Scientist: The target is a STAS/SEC14 domain-containing protein from Aquabacterium sp.

Target sequence: MPYTMAFDQEGSYLTVIHTGLVTLDELERGRIEATQRLQDANCLRMMVNLLGKQQELSAFDLYRFNVGNAAALPPLLRVAVLHRPEHRREADYMAELAQRSGINLNVFTQHDLAIEWLLSGQRLSDLPLA

Starting nanobody, numbered sequentially like the target: QVQLQESGGGLVQPGGSLRLSCAASGSISRLDILGWYRQDPGKGRELVALIANGFPPAYAGSVKGRFTISRDNAKNTVYLEMSSLKPEDTAVYYCNAIVFGRGGYVDDFWGQGTQVTVSS

Here is the predicted structure of the unmutated complex.
Amino acid sequence: MPYTMAFDQEGSYLTVIHTGLVTLDELERGRIEATQRLQDANCLRMMVNLLGKQQELSAFDLYRFNVGNAAALPPLLRVAVLHRPEHRREADYMAELAQRSGINLNVFTQHDLAIEWLLSGQRLSDLPLA
Amino acid sequence: QVQLQESGGGLVQPGGSLRLSCAASGSISRLDILGWYRQDPGKGRELVALIANGFPPAYAGSVKGRFTISRDNAKNTVYLEMSSLKPEDTAVYYCNAIVFGRGGYVDDFWGQGTQVTVSS
């Protein structure tokens, strides 16, 4: 089940949508594409929409994915993760791992709250090359 | 371009202890995750433990409290201290190193494996 991704109409953030049986390999491939698109657009905001994901990932897969995020994602990237309420254990662990590695990531079950938080962060005018 | 060499396997009685070592060599810029897997004949590899700098180690539930993973960054070596060994721990143990590259690419490296046998 592949992911899809697109910027919002104003180009303020990238949304990545995962559906179905999401594997670690799918997540790692999505990171490569998302990183390239964020870099090309000079964008530091991303929404990861996991509402369509059928099963929680294992703790080991989350650990590996988070270490990879810490190594590979842009340092100033702001990430909102939208998850199903029944996947709270996965989301809480993902947030814990992100906090330990300094990744600016928060988890949400409501789309409006995720967007509000995502847009309240770093402005483009604050970038070093502005 | 990374080579991994395991050592420390062998035959041990139930309740015994072993220490596995895995030394990394070759073209090493950094090793982001070091880990141990194990495999019974005819089955897939089962993850046993992972360690990355800045994170607490992660363990499979079946080994938590009995096995300890650690790493020595100066020697590029990972260890697995195994205690209270059970016959169910009998397997070939593989060392794994993961390197994250530019743009999120992932390289995996594997050792040849070392046999651990727990038998009375």

All structures and effects here are computed by modelling and comparing complexes, not measured.

Does Y to W at position 105 of the binder improve binding?

Colleague: No, predicted binding is about the same. This CDR3 tyrosine rests against the target's I32, and tryptophan does likewise. The larger ring finds no new partner, so the starting design remains the reference.

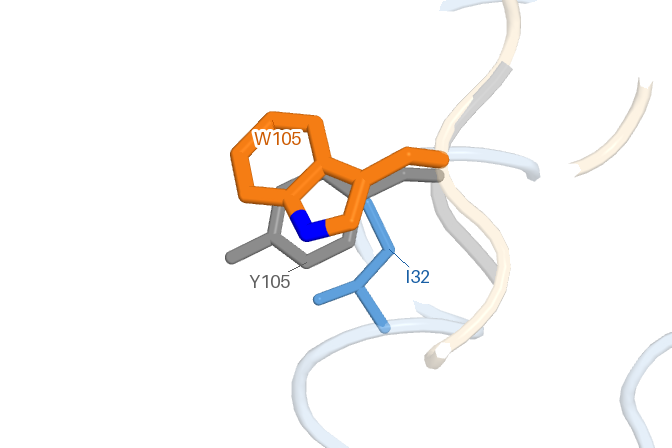
Y to W at binder position 105 beside target I32, with the old side chain gray, the new one orange and target residues blue. Dashes in these pictures mark polar contacts in a single prediction; the text follows the consensus of the predictions, so the two can differ.

Scientist: How would you characterise A to R at position 52?

Colleague: Very unfavourable in the prediction. This CDR2 alanine lies against the target's Y63 and V67, and its backbone hydrogen-bonds to Y63. With arginine, the model finds no reliable binding arrangement. A long, charged side chain probably cannot fit so close to the target helix.

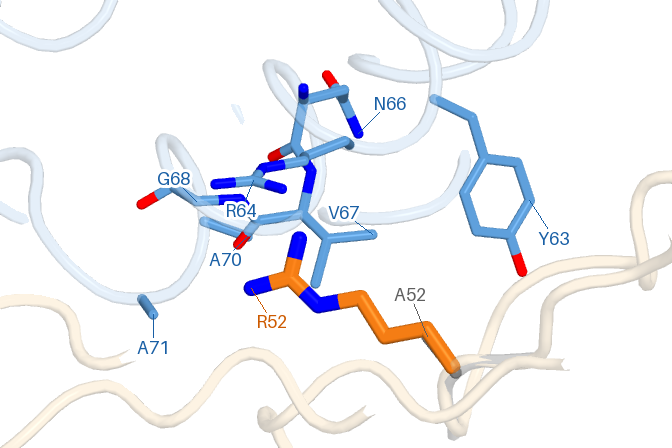
A to R at position 52, overlaid on the reference pose, with target residues including Y63, N66 and V67.

Scientist: Does A to W at position 52 push affinity up or down?

Colleague: Predicted affinity goes sharply down, and again the complex is uncertain. Tryptophan is uncharged and could in principle suit the target's Y63 and V67, so size looks like the problem it shares with arginine.

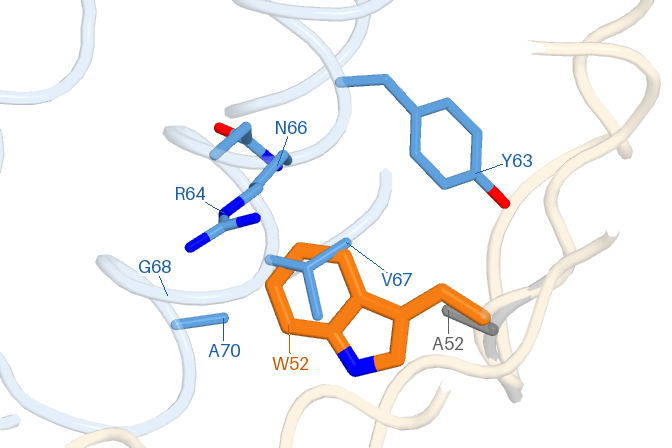
A to W at position 52, overlaid on the reference pose, with target residues including Y63, N66 and V67.

Scientist: With I to L at position 33, does the mutant gain or lose affinity?

Colleague: It gains predicted affinity and becomes the reference. The CDR1 isoleucine touches the target's R64 and V67; leucine keeps both and also reaches Y63. Moving the branch farther from the backbone seems to fit this surface better. Elsewhere, binder F55 picks up target N66, while binder D108 loses its salt bridge to target R64, so that charge pair appears dispensable.

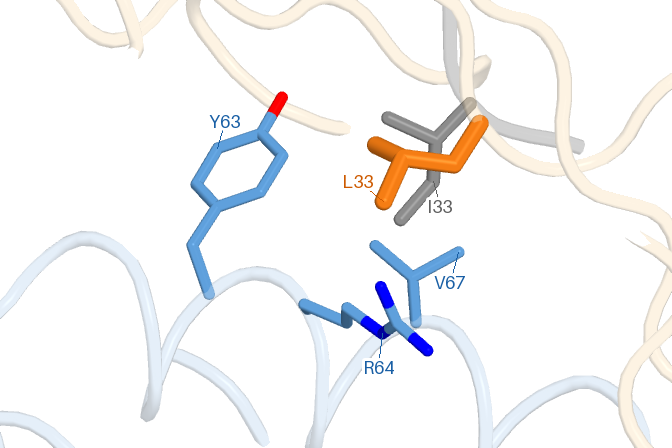
I to L at position 33, with target Y63, R64 and V67.

Scientist: Is Y to F at position 59, together with I to P at position 98, an improvement?

Colleague: No, it is a large predicted regression, with no dependable placement on the target. In the reference, binder Y59 only grazes target F60, while binder I98 in CDR3 leans on target R64. Proline removes a backbone hydrogen-bond donor and may distort the base of the loop, but the effects of the two mutations cannot be separated.

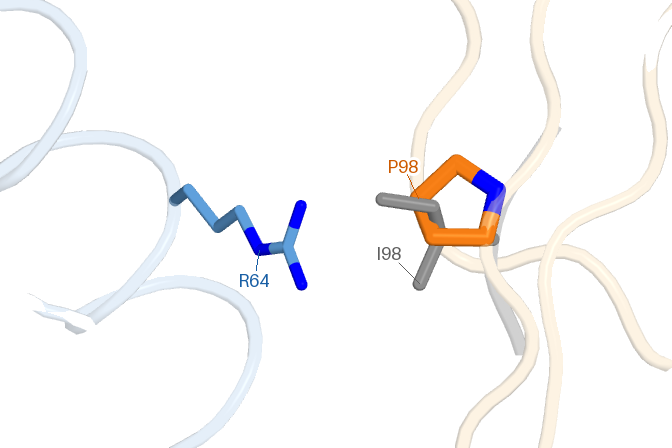
I to P at position 98, overlaid on the reference pose, with target R64.

Scientist: What is the effect of F to H at position 55?

Colleague: Modelled binding suffers badly. The CDR2 phenylalanine sits among the target's Y63, N66, V67, L97 and S101, whereas the histidine mutant has no convincing bound structure. Histidine keeps a ring but is more polar, which probably suits the greasy parts of this patch poorly.

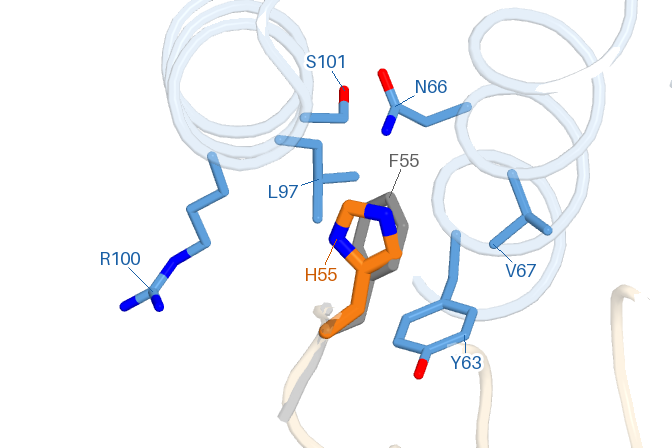
F to H at position 55, overlaid on the reference pose, with target Y63, N66, V67, L97, R100 and S101.

Scientist: Which way does A to V at position 52 move affinity?

Colleague: Far down, according to the model. Alanine holds the backbone hydrogen bond to target Y63 and touches V67, but with valine no pose is trustworthy. Even two extra methyl groups appear to be too much here.

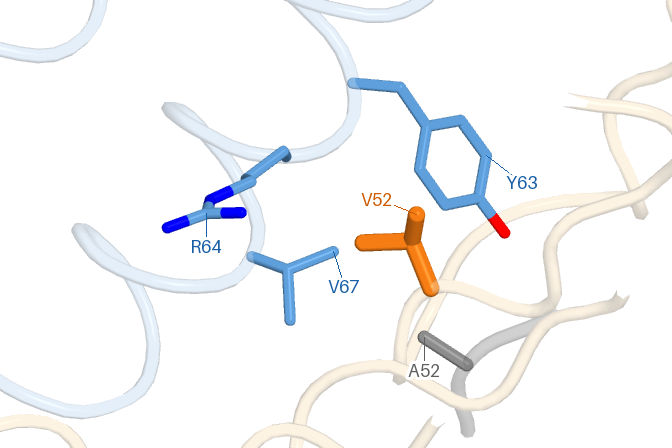
A to V at position 52, overlaid on the reference pose, with target Y63, R64 and V67.

Scientist: Does L to F at position 33 gain or lose against the reference?

Colleague: It loses a great deal of predicted affinity. Leucine nestles against the target's Y63, R64 and V67, and with phenylalanine the model cannot settle on a complex. As isoleucine and leucine are both accommodated, the broad, rigid ring is the likely obstacle.

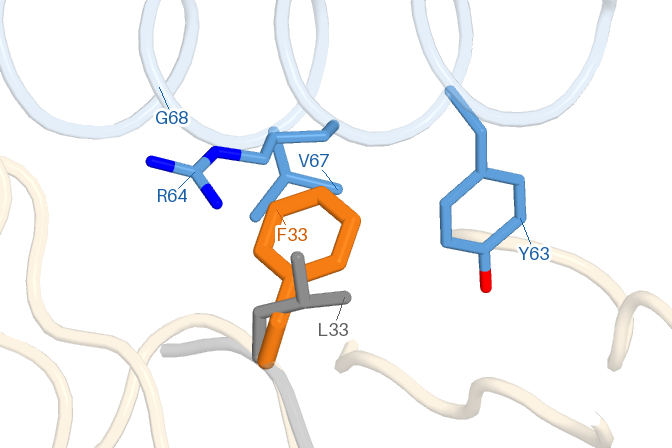
L to F at position 33, overlaid on the reference pose, with target Y63, R64, V67 and G68.

Scientist: Does D to N at position 32, combined with A to V at position 58, improve binding?

Colleague: Yes, it is a predicted improvement, and both mutations enter the reference. In CDR1, residue 32 only brushes the target's V67 and A71, before and after. In CDR2, valine meets target F60 and Y63 as alanine does, and binder F55 gains contact with target R100. Valine may cover those aromatic rings more fully, or removing the aspartate's charge may help; neither mutation can take the credit alone.

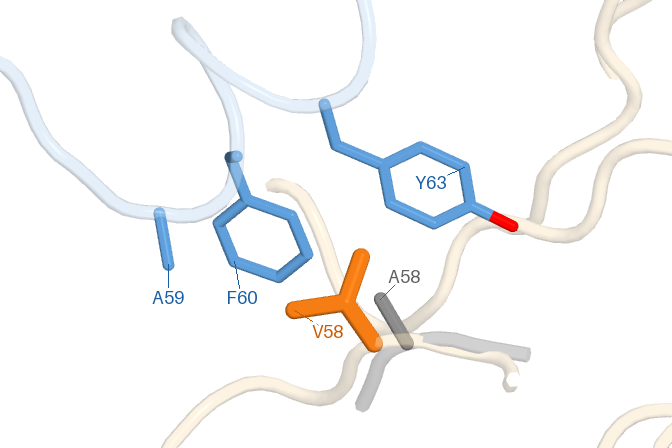
A to V at position 58, with target A59, F60 and Y63.

Scientist: How would you describe V to L at position 58?

Colleague: Neutral: computed binding is essentially unaltered. Leucine keeps the target's F60 and Y63 and extends to A59, but the extra reach brings no clear benefit. The position seems to have some spare room, and the reference keeps valine.

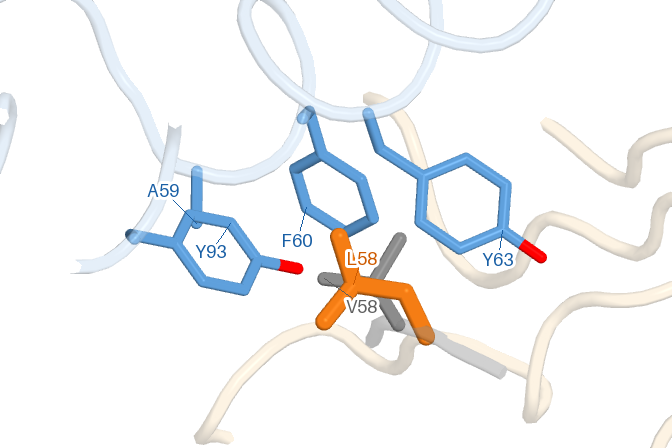
V to L at position 58, with target A59, F60, Y63 and Y93.

Scientist: Does A to I at position 52 send affinity up or down?

Colleague: Steeply down in the prediction. Alanine's close fit to target Y63 and V67 gives way to an unresolved complex. Charged, aromatic and branched aliphatic replacements all fare alike, suggesting that the binder's backbone must approach Y63 too closely to allow a bigger side chain.

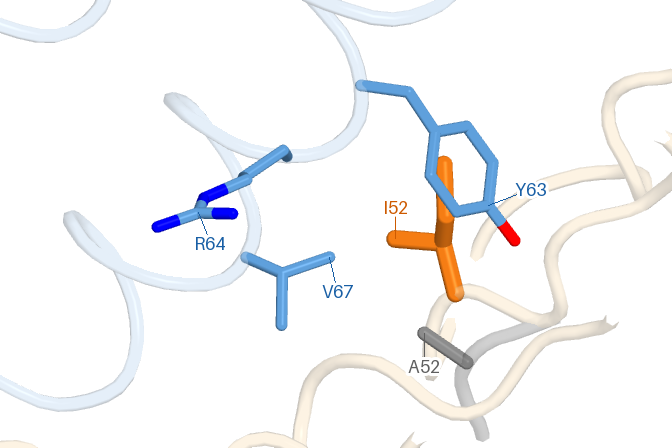
A to I at position 52, overlaid on the reference pose, with target Y63, R64 and V67.

Scientist: And does I to W at position 98 lose affinity or gain it?

Colleague: It is predicted to lose heavily. Tryptophan still touches target R64, as isoleucine does, but farther along CDR3, binder F100 loses target A71 and binder Y105 loses target I32. The bulky ring may be displacing the loop, so retaining the local contact is not enough.

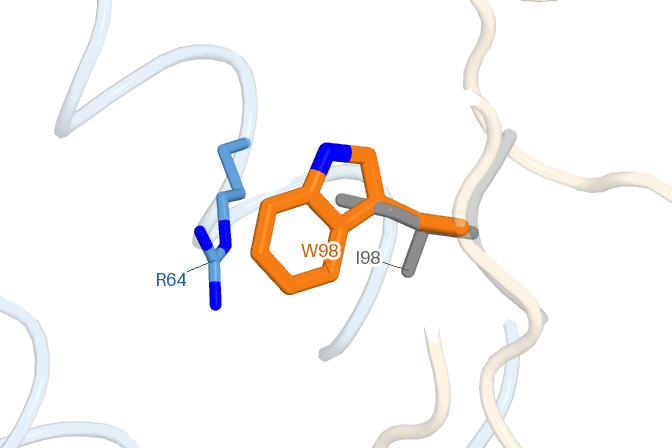
I to W at position 98, with target R64.

Scientist: Is I to G at position 51, with P to V at position 56, better for binding?

Colleague: No, the modelled result is much worse, without a credible docking position. Binder I51 hardly meets target Y63, while binder P56 makes a backbone hydrogen bond to Y63 and rests on target R100. Introducing glycine and removing proline could each loosen CDR2, so either or both may be responsible.

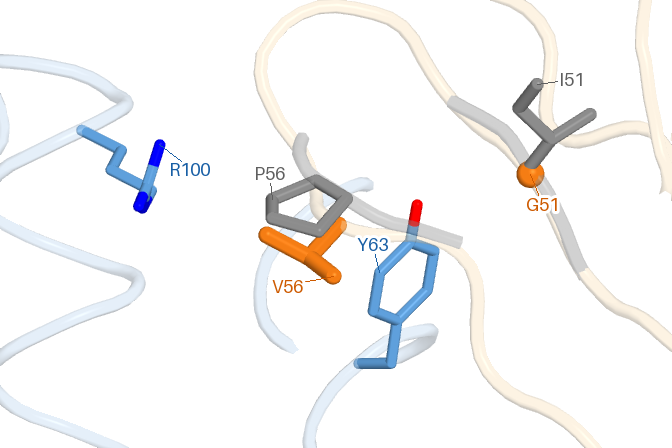
P to V at position 56 and I to G at position 51, overlaid on the reference pose, with target Y63 and R100.

Scientist: How does F to L at position 55 affect binding?

Colleague: Very favourably: predicted binding improves greatly, and this mutant becomes the reference. Leucine keeps phenylalanine's contacts with the target's Y63, L97 and R100 but gives up S101, and binder F100 loses target A71. The contacts alone do not explain the gain. Taken with the histidine result, it suggests that the site wants a nonpolar side chain, and that a smaller, flexible one fits better than a ring.

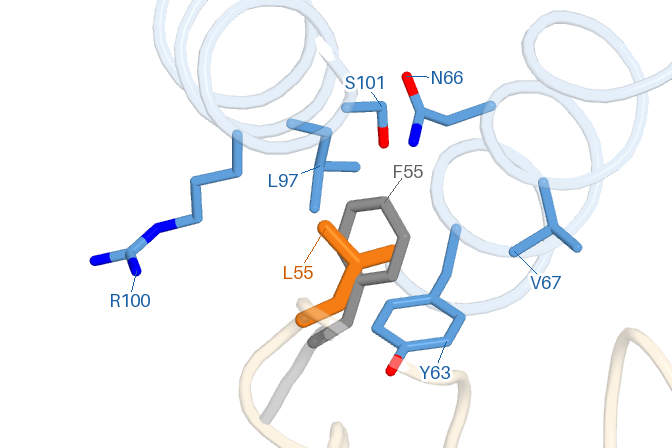
F to L at position 55, with target Y63, N66, V67, L97, R100 and S101.

Scientist: Does D to S at position 107 raise or lower affinity?

Colleague: Neither, the prediction suggests. This CDR3 residue makes no lasting contact with the target as aspartate or as serine, which may be why removing its charge matters little. The reference keeps aspartate.

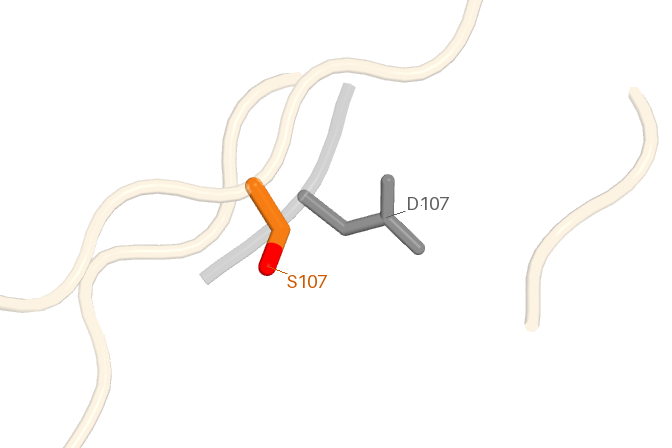
D to S at position 107, with no target residue near enough to be drawn.

Scientist: Which design is best overall?

Colleague: The one carrying D to N at position 32, I to L at position 33, F to L at position 55 and A to V at position 58. It is predicted to bind far better than the starting nanobody, and its interface is modelled with confidence.

Its sequence is: QVQLQESGGGLVQPGGSLRLSCAASGSISRLNLLGWYRQDPGKGRELVALIANGLPPVYAGSVKGRFTISRDNAKNTVYLEMSSLKPEDTAVYYCNAIVFGRGGYVDDFWGQGTQVTVSS

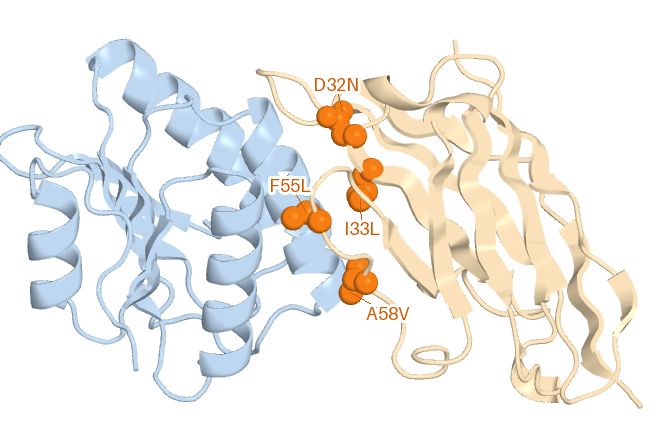
The whole final complex, with the target pale blue, the binder pale orange and the side chains that differ from the start as orange spheres.

Scientist: What does this target want from a binder?

Colleague: The predictions favour close, largely nonpolar coverage of the helix bearing the target's F60, Y63, R64 and V67. Y63 is the hub, contacted by binder L33, L50, L55 and V58 and hydrogen-bonded to the backbones of A52 and P56. Binder L47, L50, V58 and A60 cover target F60, binder L55 reaches target L97 and R100, and binder I98 and F100 meet target R64.

The favoured side chains are leucine at binder positions 33 and 55, alanine at 52, valine or leucine at 58, and isoleucine at 98. Position 105 accepts tyrosine or tryptophan, and 107 aspartate or serine. The predictions argue against anything larger than alanine at 52, an aromatic ring at 33, polar histidine at 55 and bulky tryptophan at 98. Introducing proline at 98, or replacing I51 or P56, also looks risky, though that evidence comes only from paired mutations.